Nanobody design against a Geminocystis RelE/ParE family toxin

The target, a type II toxin-antitoxin system toxin: MSLLIRVSTKASQDLEDLFNYLARENESIAFKFFDSSRETIALLAKMPNLGKSCQIANPKLKGLRQYRFKGFNKFLVFYFVSDNLLIIVRVLQGNRDIETILNKE

The starting nanobody: QVQLVESGGGLVQAGGSLRLSCAASGFTFLVWRMEWYRQAPGKEREGVALITGIGHGTRYADSVKGRFTISRDNAKNTVYLQMNSLKPEDTAVYYCNVDAQAEGSALSRYWGQGTQVTVSA

Here is the predicted structure of the unmutated complex.
């Protein structure tokens, strides 16, 4: 059984921003990214422990995990499980200041 | 269970317009994306338009750019395809397709039964 997926408003905006960023360079790559994001999140809903635990001070994000998108290893999905929900918190490039961004949540 | 019902097809003269609707019903917790496909007799099914369900991305097949517009109304769980400047080569059965998650299910693809669009010269 797969967890129910909840994509936060911020994560939705992250996905759109990254899609548009990639589409400016190559539309085909942008659609491949979107397909990868769907597949990766569906996999995590089935196997939520695949992601690496995150050490984040923000108590709202207790239990946060991260996982790299297949074929797009520069991009990370940040998520946690609560009450049979897979909650997608953010989607970020790994070269950004992840701790600062997530601690503002 | 998820159900998709297409409507708005019919017979129209070249240069005319039609608006297709695809209404989703059932227990749906996430709609990832919605697409329109079409299939003419003797041809392979081809993608026409896509709209993301978790963002604002739209994309179109080259053959319909500037003539067709995909849109959605989240309150009604409905996606639309506005088809303007129709040509005989647009004649096909049009299908809607969604990537969605229903309660207790994996994120899956669901198809409607299709609606016929016929464009006469």
């Amino acid at each position: 059984m797969s967890l129910l997926i909840r994509v936060s408003t911020k994560a939705s905006q992250d996905l759109e921003d990254l899609f548009n960023y990639l589409a400016r360079e190559n539309e085909s790559i942008a659609f491949k990214f979107f397909d990868s994001s769907r597949e990766t999140i569906a996999l995590l809903a089935k196997m939520p422990n695949l992601g690496k635990s995150c050490q984040i001070a923000n108590p709202k994000l207790k239990g946060l995990r991260q996982y790299r998108f297949k074929g797009f290893n520069k991009f990370l999905v940040f998520y946690f499980v609560s009450d049979n929900l897979l909650i997608i918190v953010r989607v970020l490039q790994g070269n950004r200041d992840i701790e600062t961004i997530l601690n503002k949540e | 269970q998820v159900q998709l019902v297409e409507s708005g097809g019919g017979l129209v003269q070249a240069g005319g317009s039609l608006r297709l609707s695809c209404a989703a019903s059932g227990f749906t917790f996430l709609v990832w994306r919605m697409e329109w496909y079409r299939q003419a007799p003797g041809k392979e099914r081809e993608g026409v338009a896509l709209i993301t369900g978790i963002g604002h991305g739209t994309r179109y097949a080259d053959s319909v750019k500037g003539r067709f517009t995909i849109s959605r109304d989240n309150a009604k769980n409905t996606v639309y395809l506005q088809m303007n400047s129709l040509k005989p080569e647009d004649t096909a059965v049009y299908y809607c397709n969604v990537d969605a998650q229903a309660e207790g299910s994996a994120l899956s693809r669901y198809w409607g039964q299709g609606t016929q669009v016929t464009v006469s010269a």

The site combines a target strand, Leu4 to Val7, with a helical surface bearing hydrophobic Leu15, Phe31, Phe34 and Ile41 and charged Asp35 and Arg38. Numbering is sequential along each chain, not by an antibody scheme. All changes are in the binder, and the residues they contact belong to the target. Structures and binding effects alike are computed, with no experimental test.

1. The first trial makes D99Y, Q101T, A102G and R109Y in CDR3. Asp99 forms a salt bridge with Arg38, Gln101 hydrogen-bonds to the Leu3 and Ile5 backbone, Ala102 grazes Leu4, and Arg109 has no lasting partner. The predicted call is greatly reduced binding. No reliable pose emerges, plausibly because two polar anchors go at once.

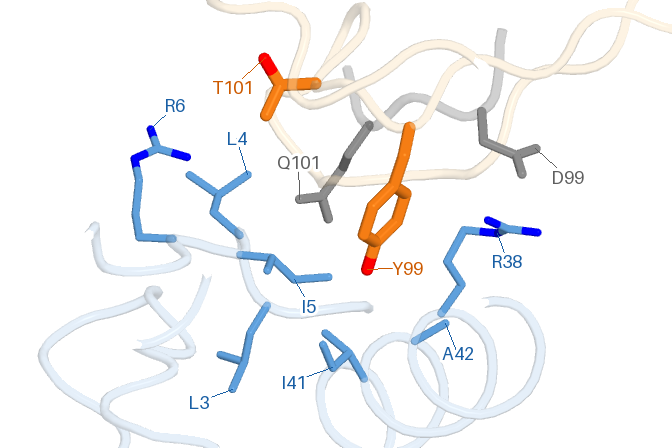
Q101T and D99Y near target Leu3, Ile5 and Arg38, with old side chains gray, new ones orange and target residues blue. In every panel, a dashed line is a polar contact in that particular model; some don't hold up in repeat predictions, and the text doesn't count them.

2. A102K and S105I replace small residues that brush Leu4 and Ser2. The pair is predicted to weaken binding severely. The binder cannot be placed with confidence, and such light original contacts do not explain why.

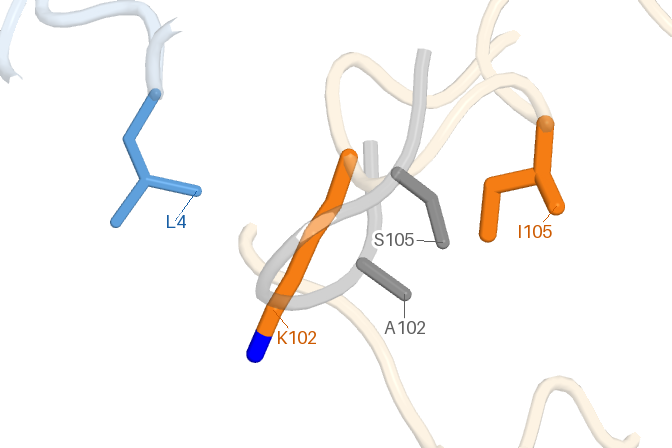
S105I and A102K laid onto the earlier pose, near target Leu4.

3. F29S and I54H alter CDR1 and CDR2. Phe29 rests on Leu4 and Arg6, while Ile54 lies against Leu15 and Phe34 and makes a backbone hydrogen bond to Ser12. With these changes, predicted affinity climbs steeply, making this the incumbent, the design that subsequent trials build on. Ser29 only grazes Arg6, and His54 skims Val7, Ser12, Leu15 and Glu16. These thinner contacts leave the gain unexplained.

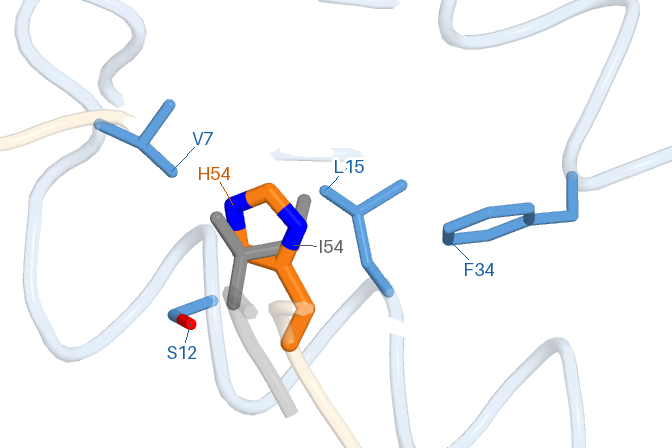
I54H beside target Val7, Ser12, Leu15 and Phe34.

4. T28R and L30H change CDR1 residues lying on Leu4 and Ile5. The computed verdict is much poorer binding. Arg28 finds no steady partner, His30 meets Val7 and hydrogen-bonds to Ser12, and binder Leu107 loses Ile5. The new bond apparently cannot repay the loosened hold on Leu4 and Ile5.

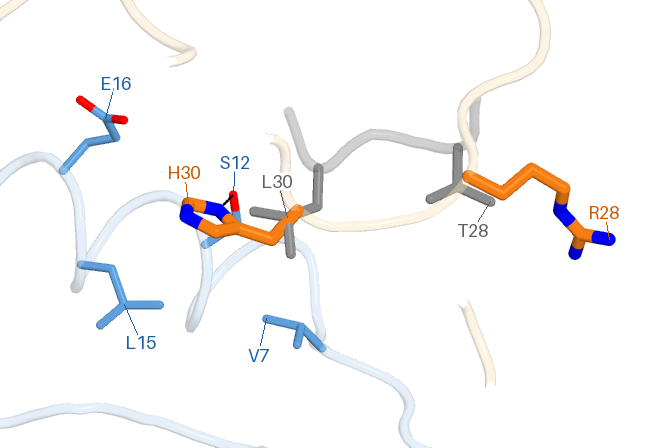
L30H and T28R near target Val7 and Ser12, with the old binder laid onto the new pose.

5. G55P, Q101N, S105V and S108G alter the strand-binding glutamine and residues lightly touching Glu16, Ser2 and Arg38. The set is expected to weaken binding greatly. The pose is uncertain. Asparagine keeps the amide but is a methylene shorter, so it may not reach the target backbone.

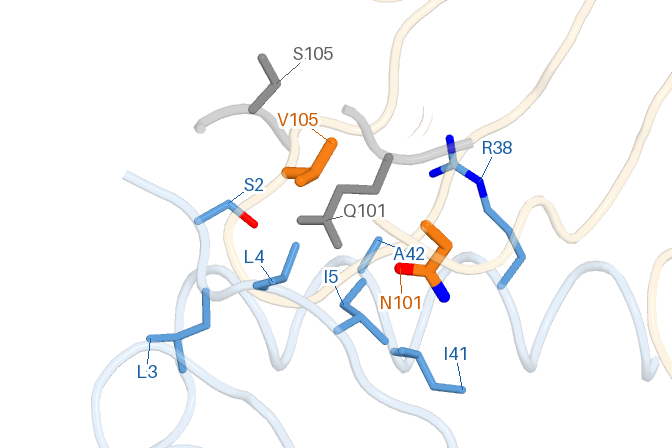
Q101N and S105V laid onto the earlier pose, near target Ser2, Leu3 and Ile5.

6. D99H and S108P replace Arg38's salt-bridge partner and a serine that brushes the same arginine. Where they are made, modelled affinity plunges. No convincing pose forms; the lost charge or proline's constraint on the loop could be responsible.

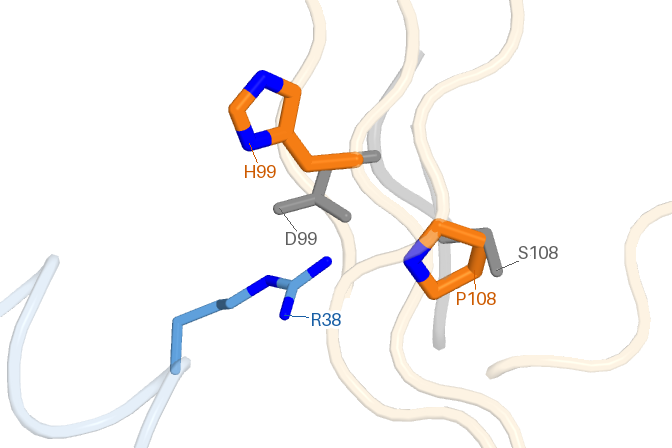
D99H and S108P laid onto the earlier pose, beside target Arg38.

7. L30W, G53P, D99Y and A106F come together. Leu30 sits on Ile5, Gly53 grazes Phe34, Asp99 pairs with Arg38, and Ala106 skims Ser2 and Lys46. The prediction is far weaker binding. Placement is unreliable, perhaps because three bulky rings arrive as the salt bridge disappears.

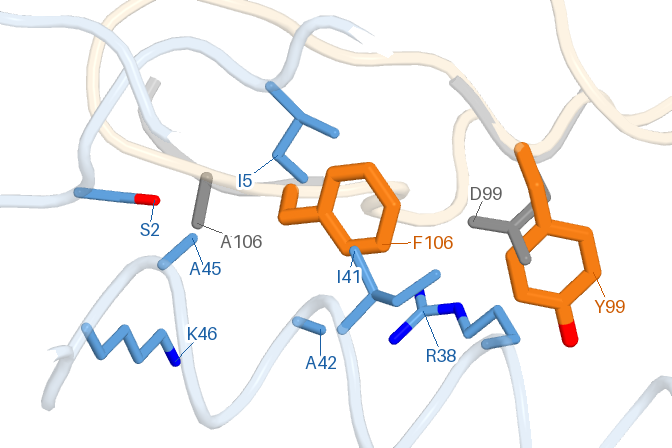
A106F and D99Y laid onto the earlier pose, near target Ser2, Arg38 and Lys46.

8. This trial combines L50I, G53S, G55F and L107A. Leu50 contacts Phe31, the glycines graze Phe34 and Glu16, and Leu107 nestles against Ile5, Arg38 and Ala42. Together they are predicted to weaken binding heavily. There is no dependable pose, but alanine would probably leave much of Leu107's space unfilled.

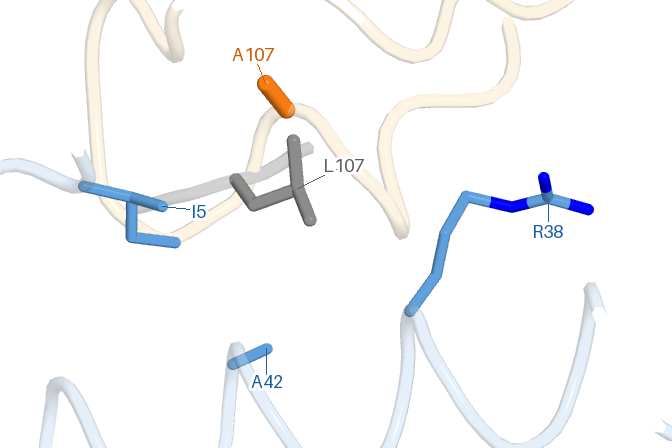
L107A beside target Ile5, Arg38 and Ala42.

9. L30D and G55F replace the leucine on Ile5 and the glycine near Glu16. Here predicted affinity rises, and the variant becomes the incumbent. Asp30 has no stable contact, but Phe55 settles against Leu15, Phe19, Phe33, Phe34 and Ser37. Covering this largely hydrophobic patch is a likely benefit, though the changes are not separated. G55F also appears in trial 8, suggesting that its companions cause that loss.

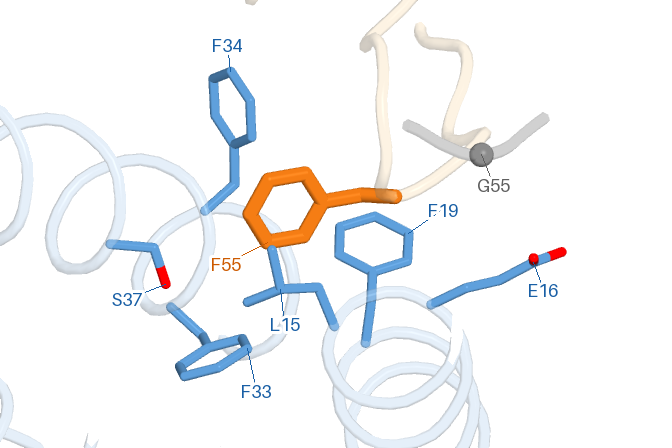
G55F among target Leu15, Phe19, Phe33 and Phe34.

10. T52L, Q101W, A106E and L107D alter Thr52 on Phe34, Gln101 on the strand, Ala106 near Lys46, and Leu107 against Ile5, Arg38 and Ala42. The predicted call is sharply reduced binding. The pose is unresolved. Losing glutamine's amide and putting a carboxylate in leucine's place are both plausible costs.

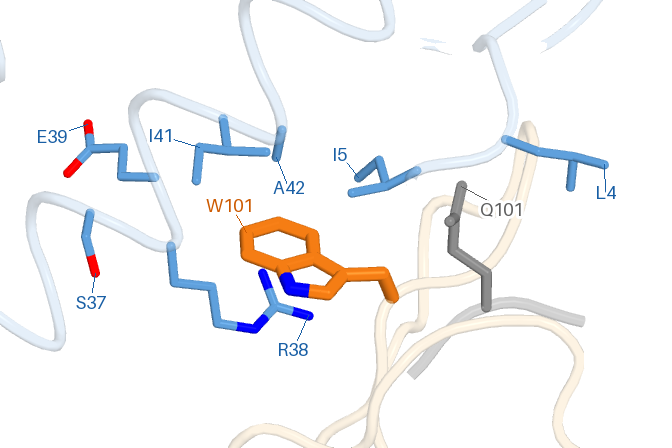
Q101W near target Leu4, Ile5, Arg38 and Ile41.

11. D30L and H54I restore starting residues, alongside L50Q and T52N. Asp30 lacks a partner, Leu50 and Thr52 contact Phe31 and Phe34, and His54 by now rests on Val7, Ser12 and Leu15, hydrogen-bonding to Ser12. The set is predicted to strengthen binding and becomes the incumbent. Leu30 regains Ile5, Ile54 meets Ser12, Leu15 and Phe34, Asn52 keeps Phe34, and Gln50 only brushes Phe31. Binder Phe55 trades Phe33 and Ser37 for Glu16, and binder Arg33 no longer sits close to target Arg38. Restored hydrophobic packing and reduced repulsion may both contribute.

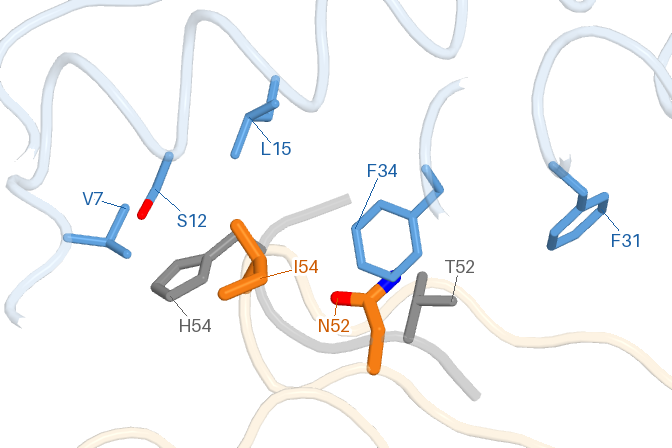
H54I and T52N beside target Ser12, Leu15, Phe31 and Phe34.

12. L30R, F55A, D99E and L107G change both leucines touching Ile5, the ring on the Phe19 patch, and Arg38's acidic partner. With these in place, computed affinity falls steeply. No trustworthy pose remains, probably because three hydrophobic contacts are stripped together.

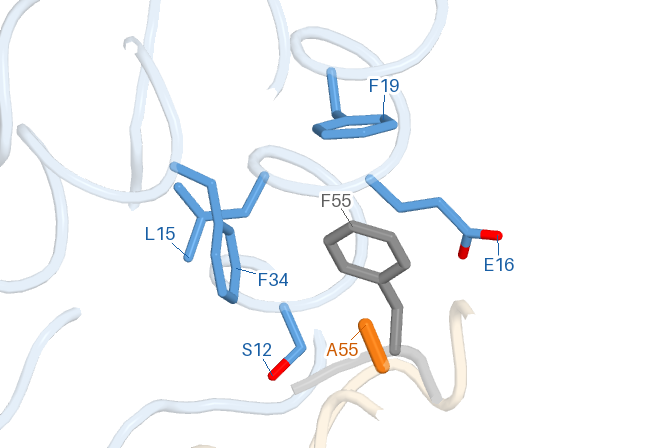
F55A laid onto the earlier pose, near target Leu15, Phe19 and Phe34.

13. Next come Q50A, G53F, D99E and R109D. Gln50 grazes Phe31, Gly53 has no steady contact, Asp99 pairs with Arg38, and Arg109 brushes it. The prediction is much weaker binding. Glu99 keeps the salt bridge, but the other new residues find no lasting partners and the pose shifts. Binder Arg33 loses Asp35, and Ile54 loses Leu15 and Phe34, so preserving one charge pair seems insufficient.

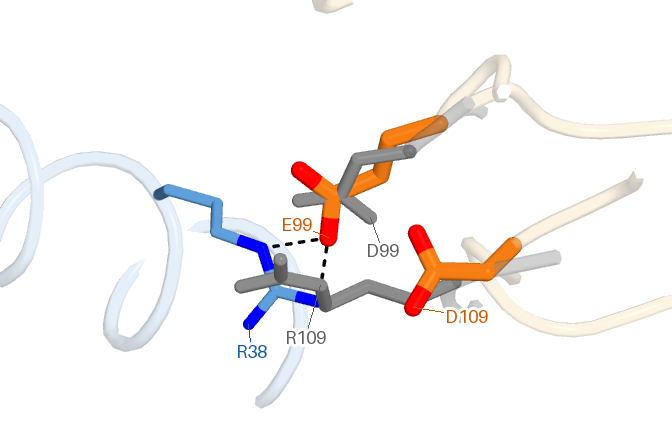
D99E and R109D beside target Arg38.

14. S29Y and F55G replace a serine skimming Leu4 to Arg6 and the ring against Leu15, Glu16, Phe19 and Phe34. The pair is expected to weaken binding substantially. The pose is in doubt. Removing the ring plausibly uncovers the hydrophobic patch, although Tyr29 may also hurt.

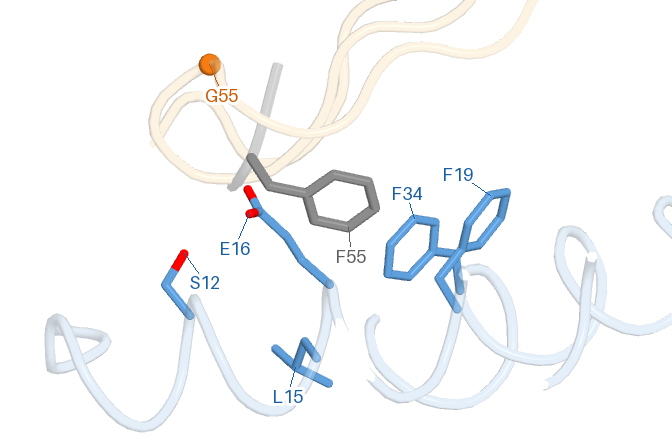
F55G beside target Leu15, Glu16, Phe19 and Phe34.

15. S29D and D99N change that same serine by the strand and the aspartate paired with Arg38. Where they are made, predicted affinity drops sharply. No firm pose results. Asparagine has aspartate's shape without its charge, which points to the salt bridge, but Asp29 could share the blame.

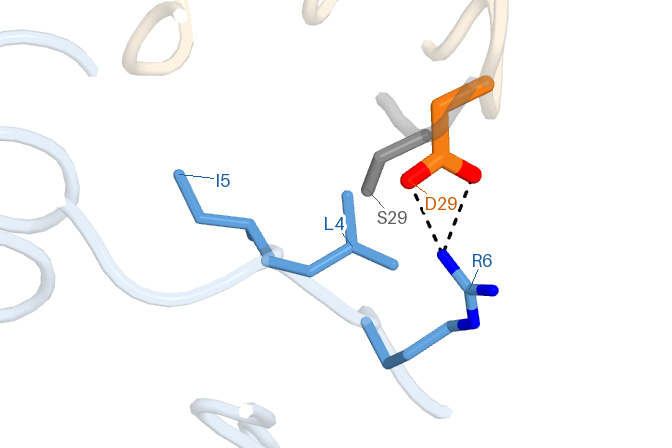
S29D beside target Leu4, Ile5 and Arg6.

16. A106G and S108D alter light contacts, Ala106's with Ser2 and Lys46 and Ser108's with Arg38. The predicted call is essentially unchanged binding, so the incumbent stays. Gly106 grazes Ser2 and Asp108 merely brushes Arg38, suggesting that a nearby acid adds little without forming a salt bridge.

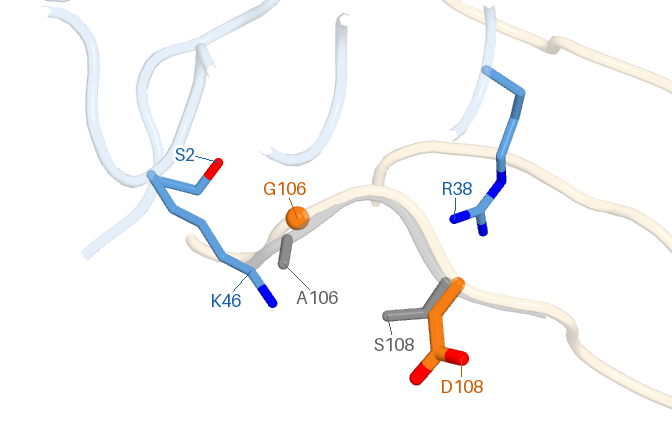
A106G and S108D near target Ser2, Arg38 and Lys46.

The best design comes from trial 11 and differs from the start by F29S, L50Q, T52N and G55F. Its interface is confidently modelled, and its predicted binding is far better than the starting nanobody's.

Its sequence: QVQLVESGGGLVQAGGSLRLSCAASGFTSLVWRMEWYRQAPGKEREGVAQINGIFHGTRYADSVKGRFTISRDNAKNTVYLQMNSLKPEDTAVYYCNVDAQAEGSALSRYWGQGTQVTVSA

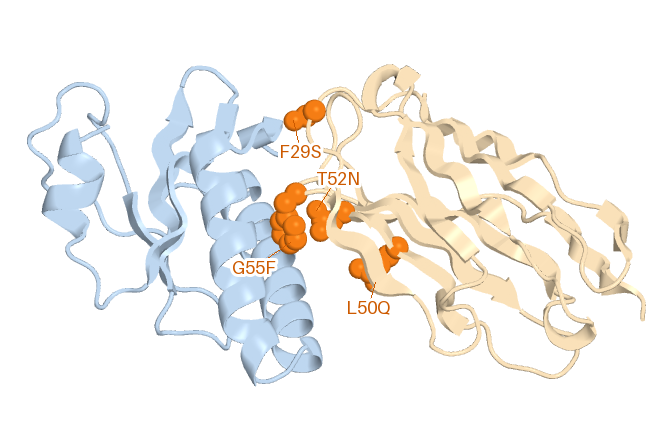
The final complex, with the target pale blue, the binder pale orange and side chains that differ from the start as orange spheres.

Against this target, the predictions favor hydrophobic coverage held by well-placed polar anchors. On the binder, that means aromatic Phe55 and aliphatic Ile54 over the target's Leu15, Phe19 and Phe34 patch, and Leu107 against Ile5, Arg38 and Ala42. Gln101 supplies an amide that reaches the strand backbone, and Asp99 a short acid for Arg38. Binder Trp32 against Phe34 and Ile41, Arg33 paired with Asp35, and Arg59 on Phe31 also carry the interface but are never varied.

The preferred design has a small Ser29, Leu30 on Ile5 and polar residues at 50 and 52, though positions 30 and 54 also accept polar side chains in some combinations. The predictions argue against shrinking Phe55 or replacing Asp99, Gln101 or Leu107, even conservatively at 99 and 101, and against enlarging 102 and 105 together. Every trial bundles changes, so these preferences are inferred from combinations and not established residue by residue.